User: The target is a TonB C-terminal domain-containing protein from Bacteroidota.

Target sequence: MNPDLPVVMVVARDGSRSMFAAAEHSYLREEISKGIPFPDFARICHLEGVVNVRISTDCDGQVTVSDSTGSHPGLLGYVTDCLNSMVLRAEDSKSRDYKLMLKFTMY

Starting nanobody, numbered sequentially along its chain: QVQLQESGGGLVQAGGSLRLSCKASGIISRFTIMTWYRQAPGKERELVALILMGGVTVTVDSVKGRFTISRDNVQNTVYLEMNNLKPEDTAVYYCNARDVRLRVDYWGQGTQVTVSS

In silico complex, binder last:
């Protein structure tokens, strides 16, 4: 595994997930999918785009966004707000870092 | 439990201005997105503008530059400042609060905006 590569996720209008991204980080992918549904404003305004973020989890599982870039400020803000609202399972009480790339598509 | 009450609608001449308010009763979580929608007679409800938890706003193209959404967290109120109103802006305007953590929506009852030519 290349630690510099982001965990890539497709956020599709119809809720479909990318089969290519399903093999690794299955817990993280499931939690992100539940926590960041395709937003109504993107469906209505026909917005597509990519959001790149770096997140960290503390020993209690609290998620914090430490770095973020995106092609559309609304999508960027939406992802950042959703991620900062998350608490992930902290099974080993260790902090962790992830690079995420979320691609919003309208299929 | 959150209840939303819109106010500030009314009859205004084209080119005029109105400020809609959406006051929330109860505790609005910090995980809440506030959105204004509108629905004209015989048409589907459409998004107008929203304000995200961190304060970023999204406004649809048809009202961009004329409408501004804002939020006062002290008064637990969201505003829609509507300027240069046109007859096609005539609609019932609804406030929506979506708690993204609980995945629930709350809706107001709506306020009528009528723009005469």
């Amino acid at each position: 595994m290349n630690p510099d590569l982001p965990v890539v996720m497709v956020v599709a209008r119809d809720g479909s997930r990318s089969m290519f991204a399903a093999a690794e980080h299955s817990y993280l992918r499931e939690e992100i999918s539940k926590g960041i549904p395709f937003p109504d404003f993107a469906r209505i305004c026909h917005l597509e785009g990519v959001v790149n973020v770096r997140i960290s989890t503390d020993c209690d599982g609290q998620v914090t966004v430490s770095d973020s870039t995106g092609s559309h400020p609304g999508l960027l803000g939406y992802v950042t707000d959703c991620l900062n609202s998350m608490v992930l399972r902290a099974e080993d009480s260790k902090s962790r870092d992830y690079k995420l790339m979320l691609k919003f598509t309208m299929y | 439990q959150v209840q939303l009450q819109e106010s500030g609608g009314g009859l205004v001449q084209a080119g005029g201005s109105l400020r809609l308010s959406c006051k929330a009763s109860g505790i609005i979580s910090r995980f809440t997105i506030m959105t204004w929608y509108r629905q004209a007679p015989g048409k589907e409800r459409e998004l107008v503008a929203l304000i995200l938890m961190g304060g970023v706003t999204v406004t649809v193209d048809s009202v961009k530059g004329r409408f501004t959404i804002s939020r006062d967290n002290v008064q637990n109120t969201v505003y829609l400042e509507m300027n240069n109103l046109k007859p096609e802006d005539t609609a019932v305007y609804y406030c929506n609060a979506r708690d993204v953590r609980l995945r629930v929506d709350y809706w107001g009852q709506g306020t009528q905006v009528t723009v005469s030519s």

Reply: Every structure and outcome here comes from a computed prediction, not from an experiment.

User: What does the nanobody edit p.Leu52Pro do?

Reply: Leu52, in CDR2, rests against Gly77 and Tyr78 on a target helix. The candidate is predicted to bind far worse than its parent, the starting design. No reliable complex emerges; proline probably loses leucine's reach and may distort the backbone.

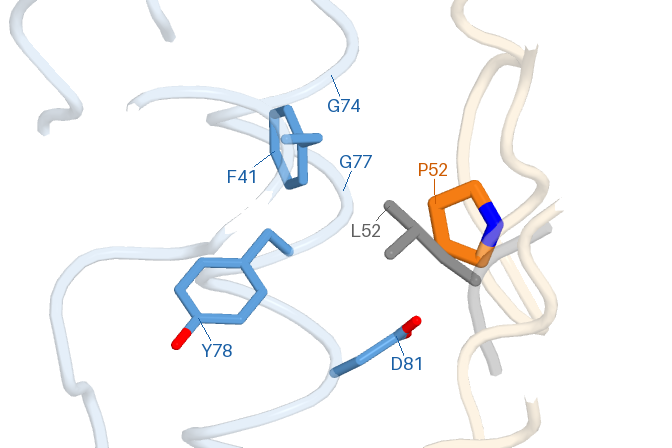
Close-up of p.Leu52Pro, with the old side chain gray, the new one orange, and target residues including Gly77 and Tyr78 blue. These views use one predicted model apiece and draw its polar contacts as dashes; the text goes by what most predictions agree on, which may be fewer bonds.

User: What about p.Arg30Lys, p.Val58Ile and p.Arg98Glu?

Reply: Val58 in CDR2 touches target Phe41, while Arg30 in CDR1 and Arg98 in CDR3 have no steady partner. This candidate is predicted to bind better and becomes the parent. The nanobody shifts: Ile58 meets target Pro73 and Gly74, and Glu98 hydrogen-bonds to the backbone of target Asp40 despite their like charges. Binder Ile33, Tyr37 and Leu47 gain target Phe41, Ile44 and Cys45 respectively, though Met53 loses its backbone bond to target Asp81. Broader hydrophobic packing may explain the gain, but no single edit can be credited.

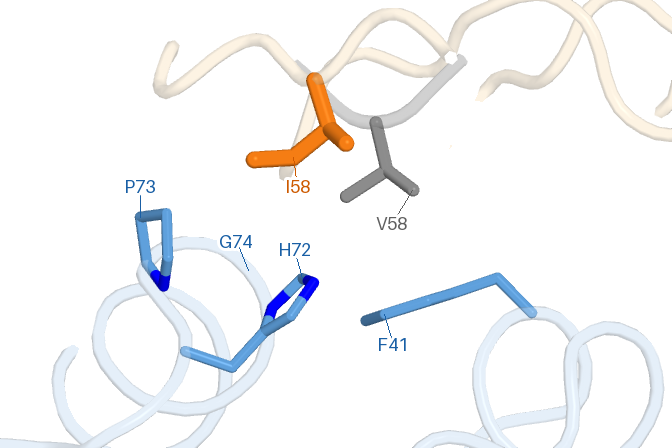
The edit p.Val58Ile beside target Phe41, Pro73 and Gly74.

User: And p.Val56Thr, p.Glu98Asp and p.Asp99Ser?

Reply: Val56 in CDR2 grazes target Pro73 and Gly77, Glu98 contacts target Asp40, and Asp99 has no stable contact. Predicted binding is better, so all three edits carry forward. Thr56 stays peripheral, Asp98 lets go of the target, and binder Asp105 no longer sits near target Asp40. Thr32 gains target Tyr78 and Met53 regains its bond, while the new Tyr37 and Leu47 contacts lapse. Reduced charge repulsion may contribute.

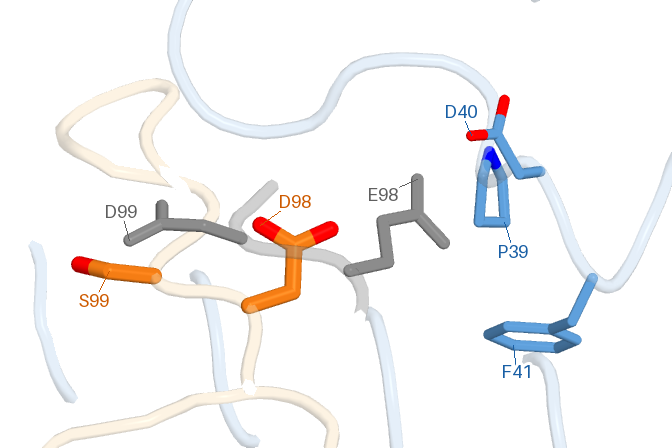
The edits p.Glu98Asp and p.Asp99Ser near target Pro39, Asp40 and Phe41.

User: How do p.Ile33Tyr, p.Leu50Trp and p.Arg101Ser fare?

Reply: Ile33 in CDR1 touches target Phe41 and Tyr78, Leu50 in CDR2 shares that phenylalanine, and Arg101 in CDR3 brushes target Ser85. The candidate is predicted to bind much worse than the parent. It has no dependable placement, perhaps because two large rings crowd the space around target Phe41.

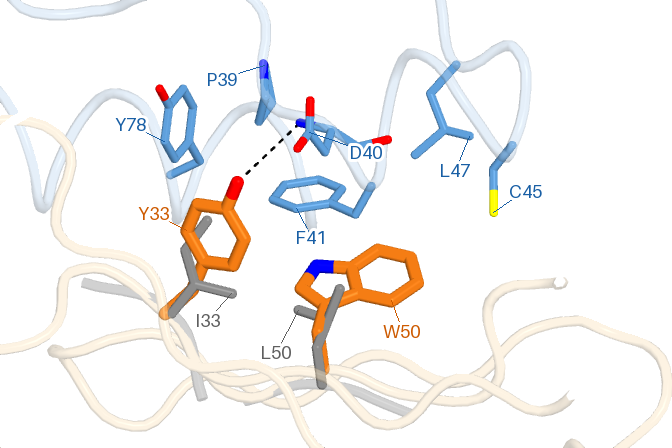
The edits p.Ile33Tyr and p.Leu50Trp with target Phe41, Cys45 and Tyr78.

User: What happens with p.Ile33Met, p.Leu50Phe and p.Gly54Leu?

Reply: Ile33 and Leu50 both meet target Phe41, and the backbone of Gly54 in CDR2 hydrogen-bonds to target Asp81. Far worse binding is predicted. With no trustworthy complex, I can only infer that the new side chains fit poorly or that leucine strains a turn suited to glycine.

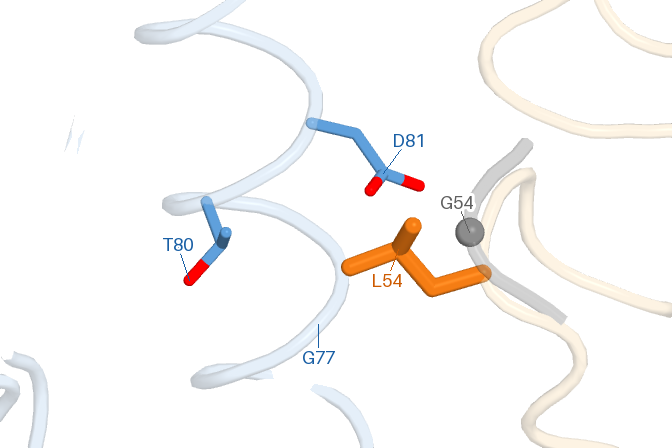
The edit p.Gly54Leu near target Gly77, Thr80 and Asp81.

User: What about p.Arg101Lys?

Reply: Arg101 only skims target Ser85. The candidate is predicted to bind about as well as the parent, which stays. Lys101 makes the same glancing contact, consistent with swapping one long, positive side chain for another at the rim.

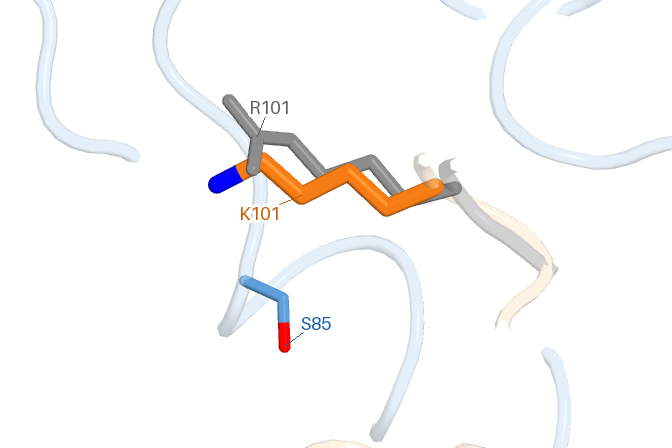
The edit p.Arg101Lys beside target Ser85.

User: And p.Ile58Pro, p.Val100Leu and p.Arg101His?

Reply: In the parent, Ile58 lies against target Phe41 and Gly74, Val100 in CDR3 meets target Pro37, and Arg101 grazes target Ser85. This combination is predicted to bind far worse. In a shifted pose, Pro58 touches target Pro73 and Gly74, Leu100 adds target Tyr78, and His101 has no steady partner. Framework Tyr37 gains target Phe41, Ile44 and Cys45, but Thr32 loses target Tyr78, Leu47 loses target Ile44, and Met53 loses its bond to target Asp81. The new packing apparently cannot repay those losses.

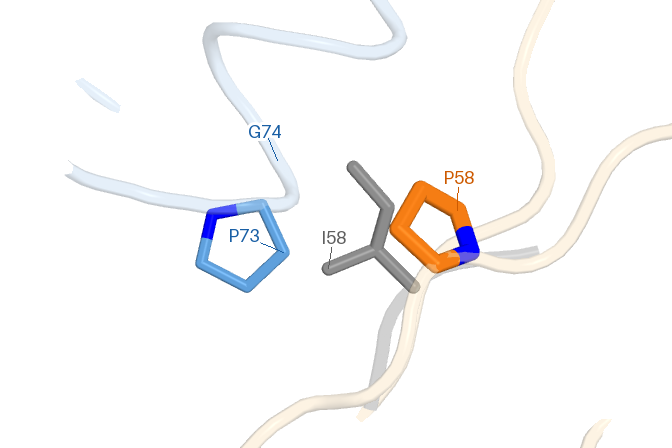
The edit p.Ile58Pro near target Pro73 and Gly74, with the old binder laid onto the new pose.

User: What do p.Ile33Arg, p.Gly54Ala and p.Arg101His do?

Reply: Ile33 contacts target Phe41 and Tyr78, Gly54 bonds to target Asp81, and Arg101 brushes target Ser85. Binding is predicted to be much worse, and no clear docking results. Putting a charge between two aromatic rings is a plausible cause, though alanine could also disturb the CDR2 turn.

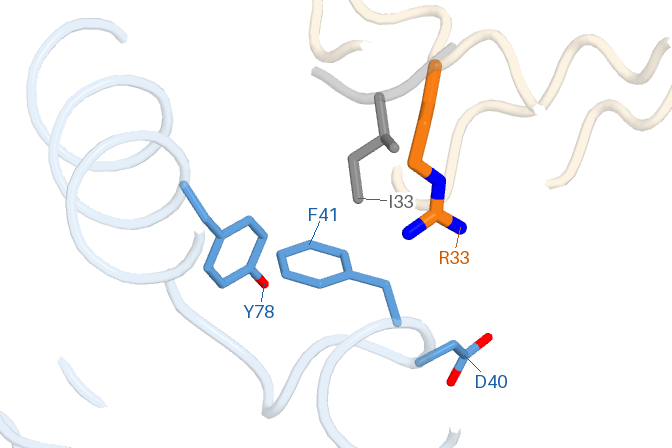
The edit p.Ile33Arg with target Asp40, Phe41 and Tyr78.

User: How about p.Leu50Val, p.Leu52Ile and p.Gly54Phe?

Reply: Leu50 touches target Phe41, Leu52 covers target Gly77 and Tyr78, and Gly54 bonds to target Asp81. The candidate is predicted to bind far worse, and its placement is uncertain. All three replacements are hydrophobic, which suggests that CDR2 also depends on side-chain shape or backbone freedom.

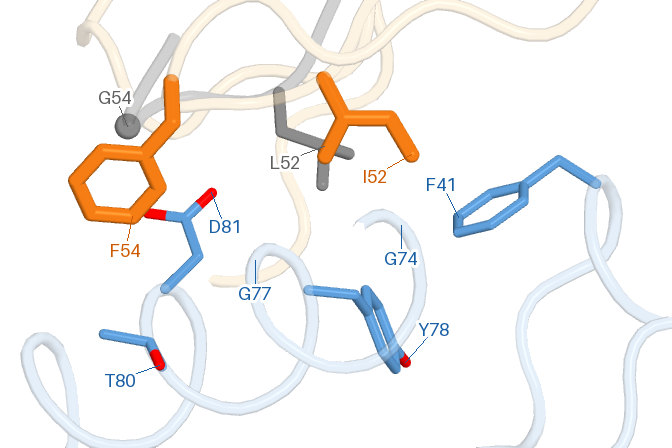
The edits p.Leu52Ile and p.Gly54Phe near target Gly77, Tyr78 and Asp81.

User: What does p.Asp98Glu do?

Reply: Asp98 has no lasting contact with the target. With glutamate restored, the candidate is predicted to bind better and becomes the parent. Glu98 has no steady partner either, but Val100 now also reaches target Cys82. The longer side chain may subtly reposition CDR3, though its own contacts do not explain the gain. The earlier improvement that included p.Glu98Asp may therefore have come from the accompanying edits.

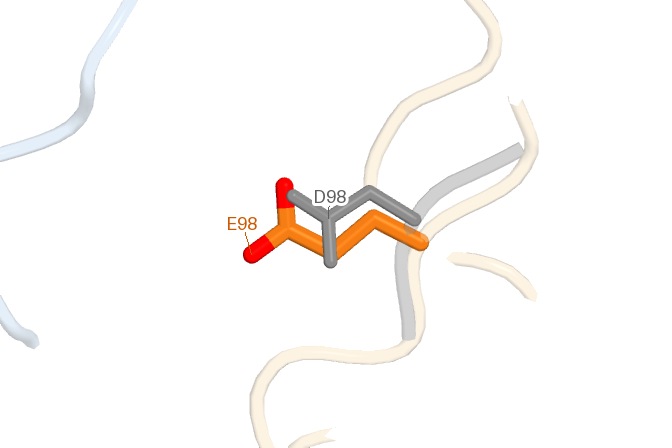
The edit p.Asp98Glu, with no target residue close enough to draw.

User: And p.Leu52Ser, p.Met53Ser and p.Thr56Asn?

Reply: Leu52 covers target Gly77 and Tyr78, Met53 leans on target Asp81 and bonds to it through the backbone, and Thr56 skims target Pro73, Gly74 and Gly77. Against the new parent, far worse binding is predicted. The nanobody moves: Ser52 and Asn56 touch target Gly77, Ser53 adds a hydrogen bond to target Asp81, and Phe31 meets target Asp81, Asn84 and Ser85. However, position 52 loses target Tyr78, Ile33 loses target Phe41, Leu47 loses target Ile44, and Gly54 loses its bond. The added contacts seem a poor substitute for buried hydrophobic surface.

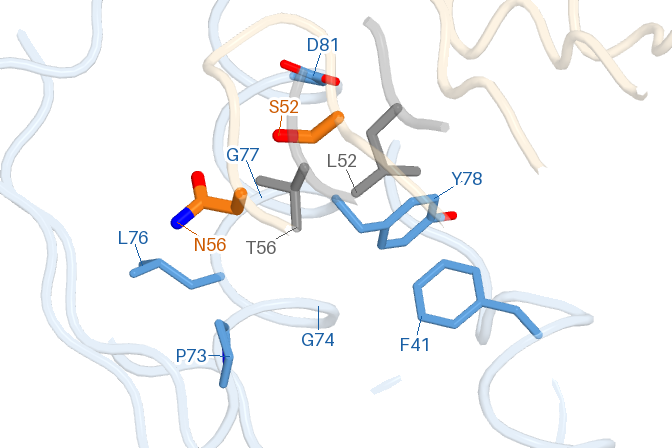
The edits p.Leu52Ser and p.Thr56Asn beside target Gly77, Tyr78 and Asp81.

User: What about p.Ile58Thr, p.Val100Asn and p.Arg101Asn?

Reply: Ile58 meets target Phe41 and Gly74, Val100 sits against target Pro37 and Cys82, and Arg101 grazes target Ser85. This candidate is predicted to bind much worse. No convincing complex forms, possibly because two nonpolar contact points turn polar at once.

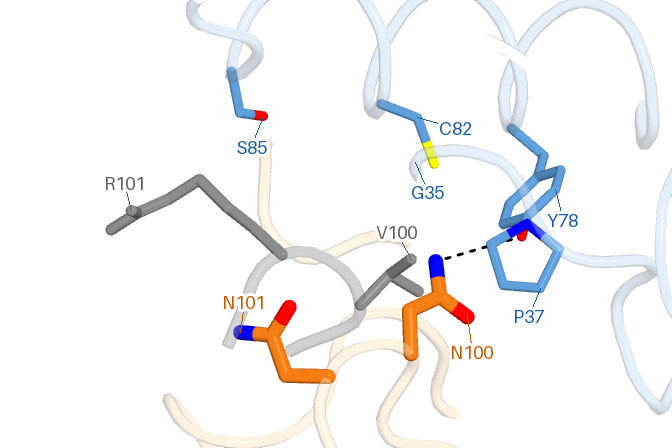
The edits p.Val100Asn and p.Arg101Asn near target Pro37, Cys82 and Ser85.

User: How do p.Leu52Ile, p.Val100Glu and p.Arg103Gly fare?

Reply: Leu52 touches target Gly77 and Tyr78, Val100 touches target Pro37 and Cys82, and Arg103 in CDR3 hydrogen-bonds to the backbone of target Lys34. Predicted binding is far worse, with no reliable arrangement. Altered branching, a charge in a nonpolar spot and removal of the arginine could each contribute.

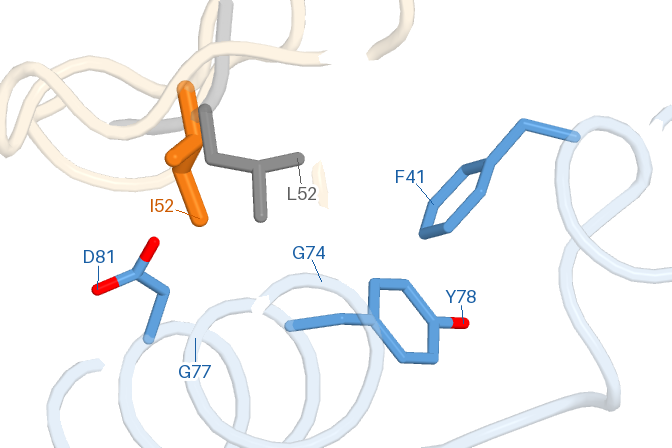
The edit p.Leu52Ile, laid onto the earlier design's pose, near target Gly77 and Tyr78.

User: And p.Leu52Gly, p.Met53Ser and p.Thr56Asn?

Reply: These residues line one target helix, Leu52 at its Gly77 and Tyr78, Met53 at its Asp81, and Thr56 lightly around its Gly74. The candidate is predicted to bind far worse. Unlike the version with Ser52, it cannot be placed with confidence; glycine may both leave a cavity and loosen the loop.

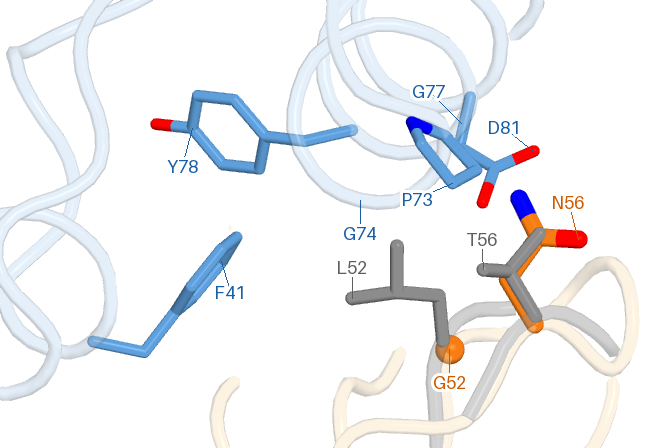
The edits p.Leu52Gly and p.Thr56Asn, laid onto the earlier design's pose, near target Gly74, Gly77 and Tyr78.

User: What happens with p.Ile33Pro?

Reply: Ile33 bridges target Phe41 and Tyr78. Much worse binding is predicted. Pro33 merely grazes the phenylalanine and loses the tyrosine, although Thr32 gains a hydrogen bond to target Asp81 and Leu52 reaches target Gly74. This lone edit suggests that filling the space between the two rings matters.

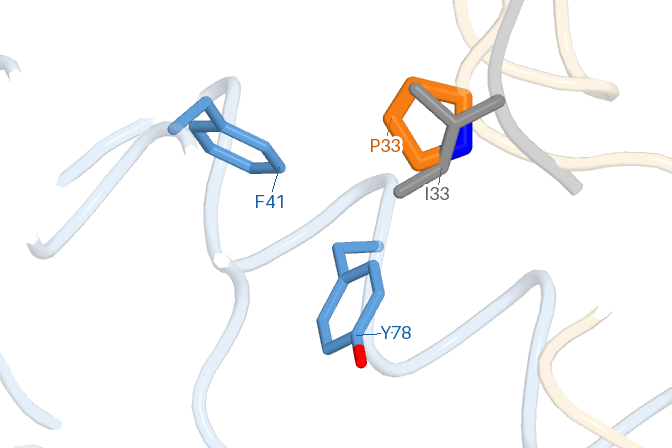
The edit p.Ile33Pro with target Phe41 and Tyr78.

User: What about p.Thr32Leu, p.Leu50Ile and p.Thr56Val?

Reply: Thr32 in CDR1 touches target Tyr78, Leu50 touches target Phe41, and Thr56 skims target Pro73, Gly74 and Gly77. The candidate is predicted to bind far worse. Ile50 and Val56 keep those contacts, but Leu32 disengages, Leu47 loses target Phe41, Met53 leaves target Asp81, and Glu98 approaches the like charge of target Asp40. Changes in shape appear to spread across the interface.

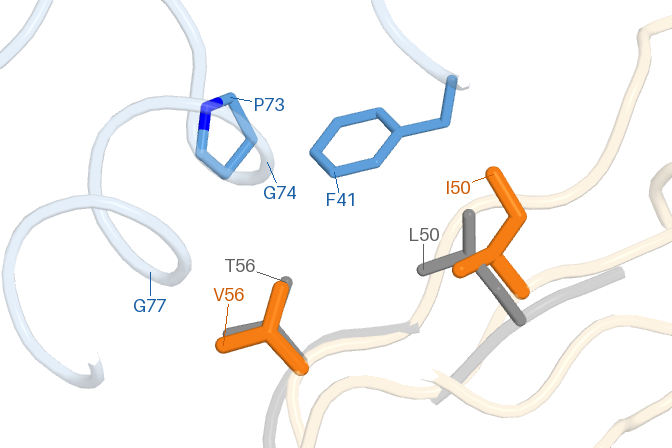
The edits p.Thr56Val and p.Leu50Ile near target Phe41, Pro73, Gly74 and Gly77.

User: Which design is best overall?

Reply: The one from the p.Asp98Glu step: QVQLQESGGGLVQAGGSLRLSCKASGIISKFTIMTWYRQAPGKERELVALILMGGTTITVDSVKGRFTISRDNVQNTVYLEMNNLKPEDTAVYYCNAESVRLRVDYWGQGTQVTVSS

It carries p.Arg30Lys, p.Val56Thr, p.Val58Ile, p.Arg98Glu and p.Asp99Ser. It is predicted to bind far better than the start, with a confidently modelled interface.

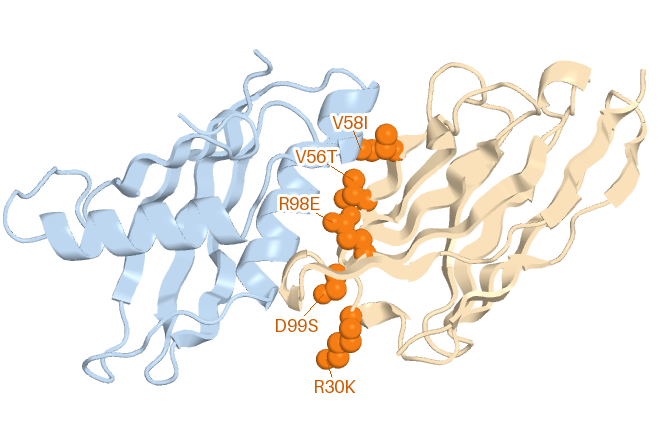
The whole final complex, with the target pale blue, the binder pale orange and side chains that differ from the start as orange spheres.

User: What does this target want from a binder?

Reply: The predictions favor medium-sized aliphatic side chains around target Phe41 and Tyr78. Binder Ile33 spans both rings, Leu47, Leu50 and Ile58 surround the phenylalanine, and Leu52 and the small Thr32 meet the tyrosine. Val100 extends the nonpolar patch to target Pro37 and Cys82. Hydrogen bonds run from the Met53 and Gly54 backbones to target Asp81, and from Arg103 to the backbone of target Lys34. Glutamate is favored over aspartate at binder position 98, while arginine and lysine serve alike at 101.

The clearest things to avoid are prolines at binder positions 33 and 52. Combined edits also argue, less directly, against large rings at 33 and 50, polar or charged residues in the hydrophobic patch, altered branching at 50 and 52, and replacing Gly54.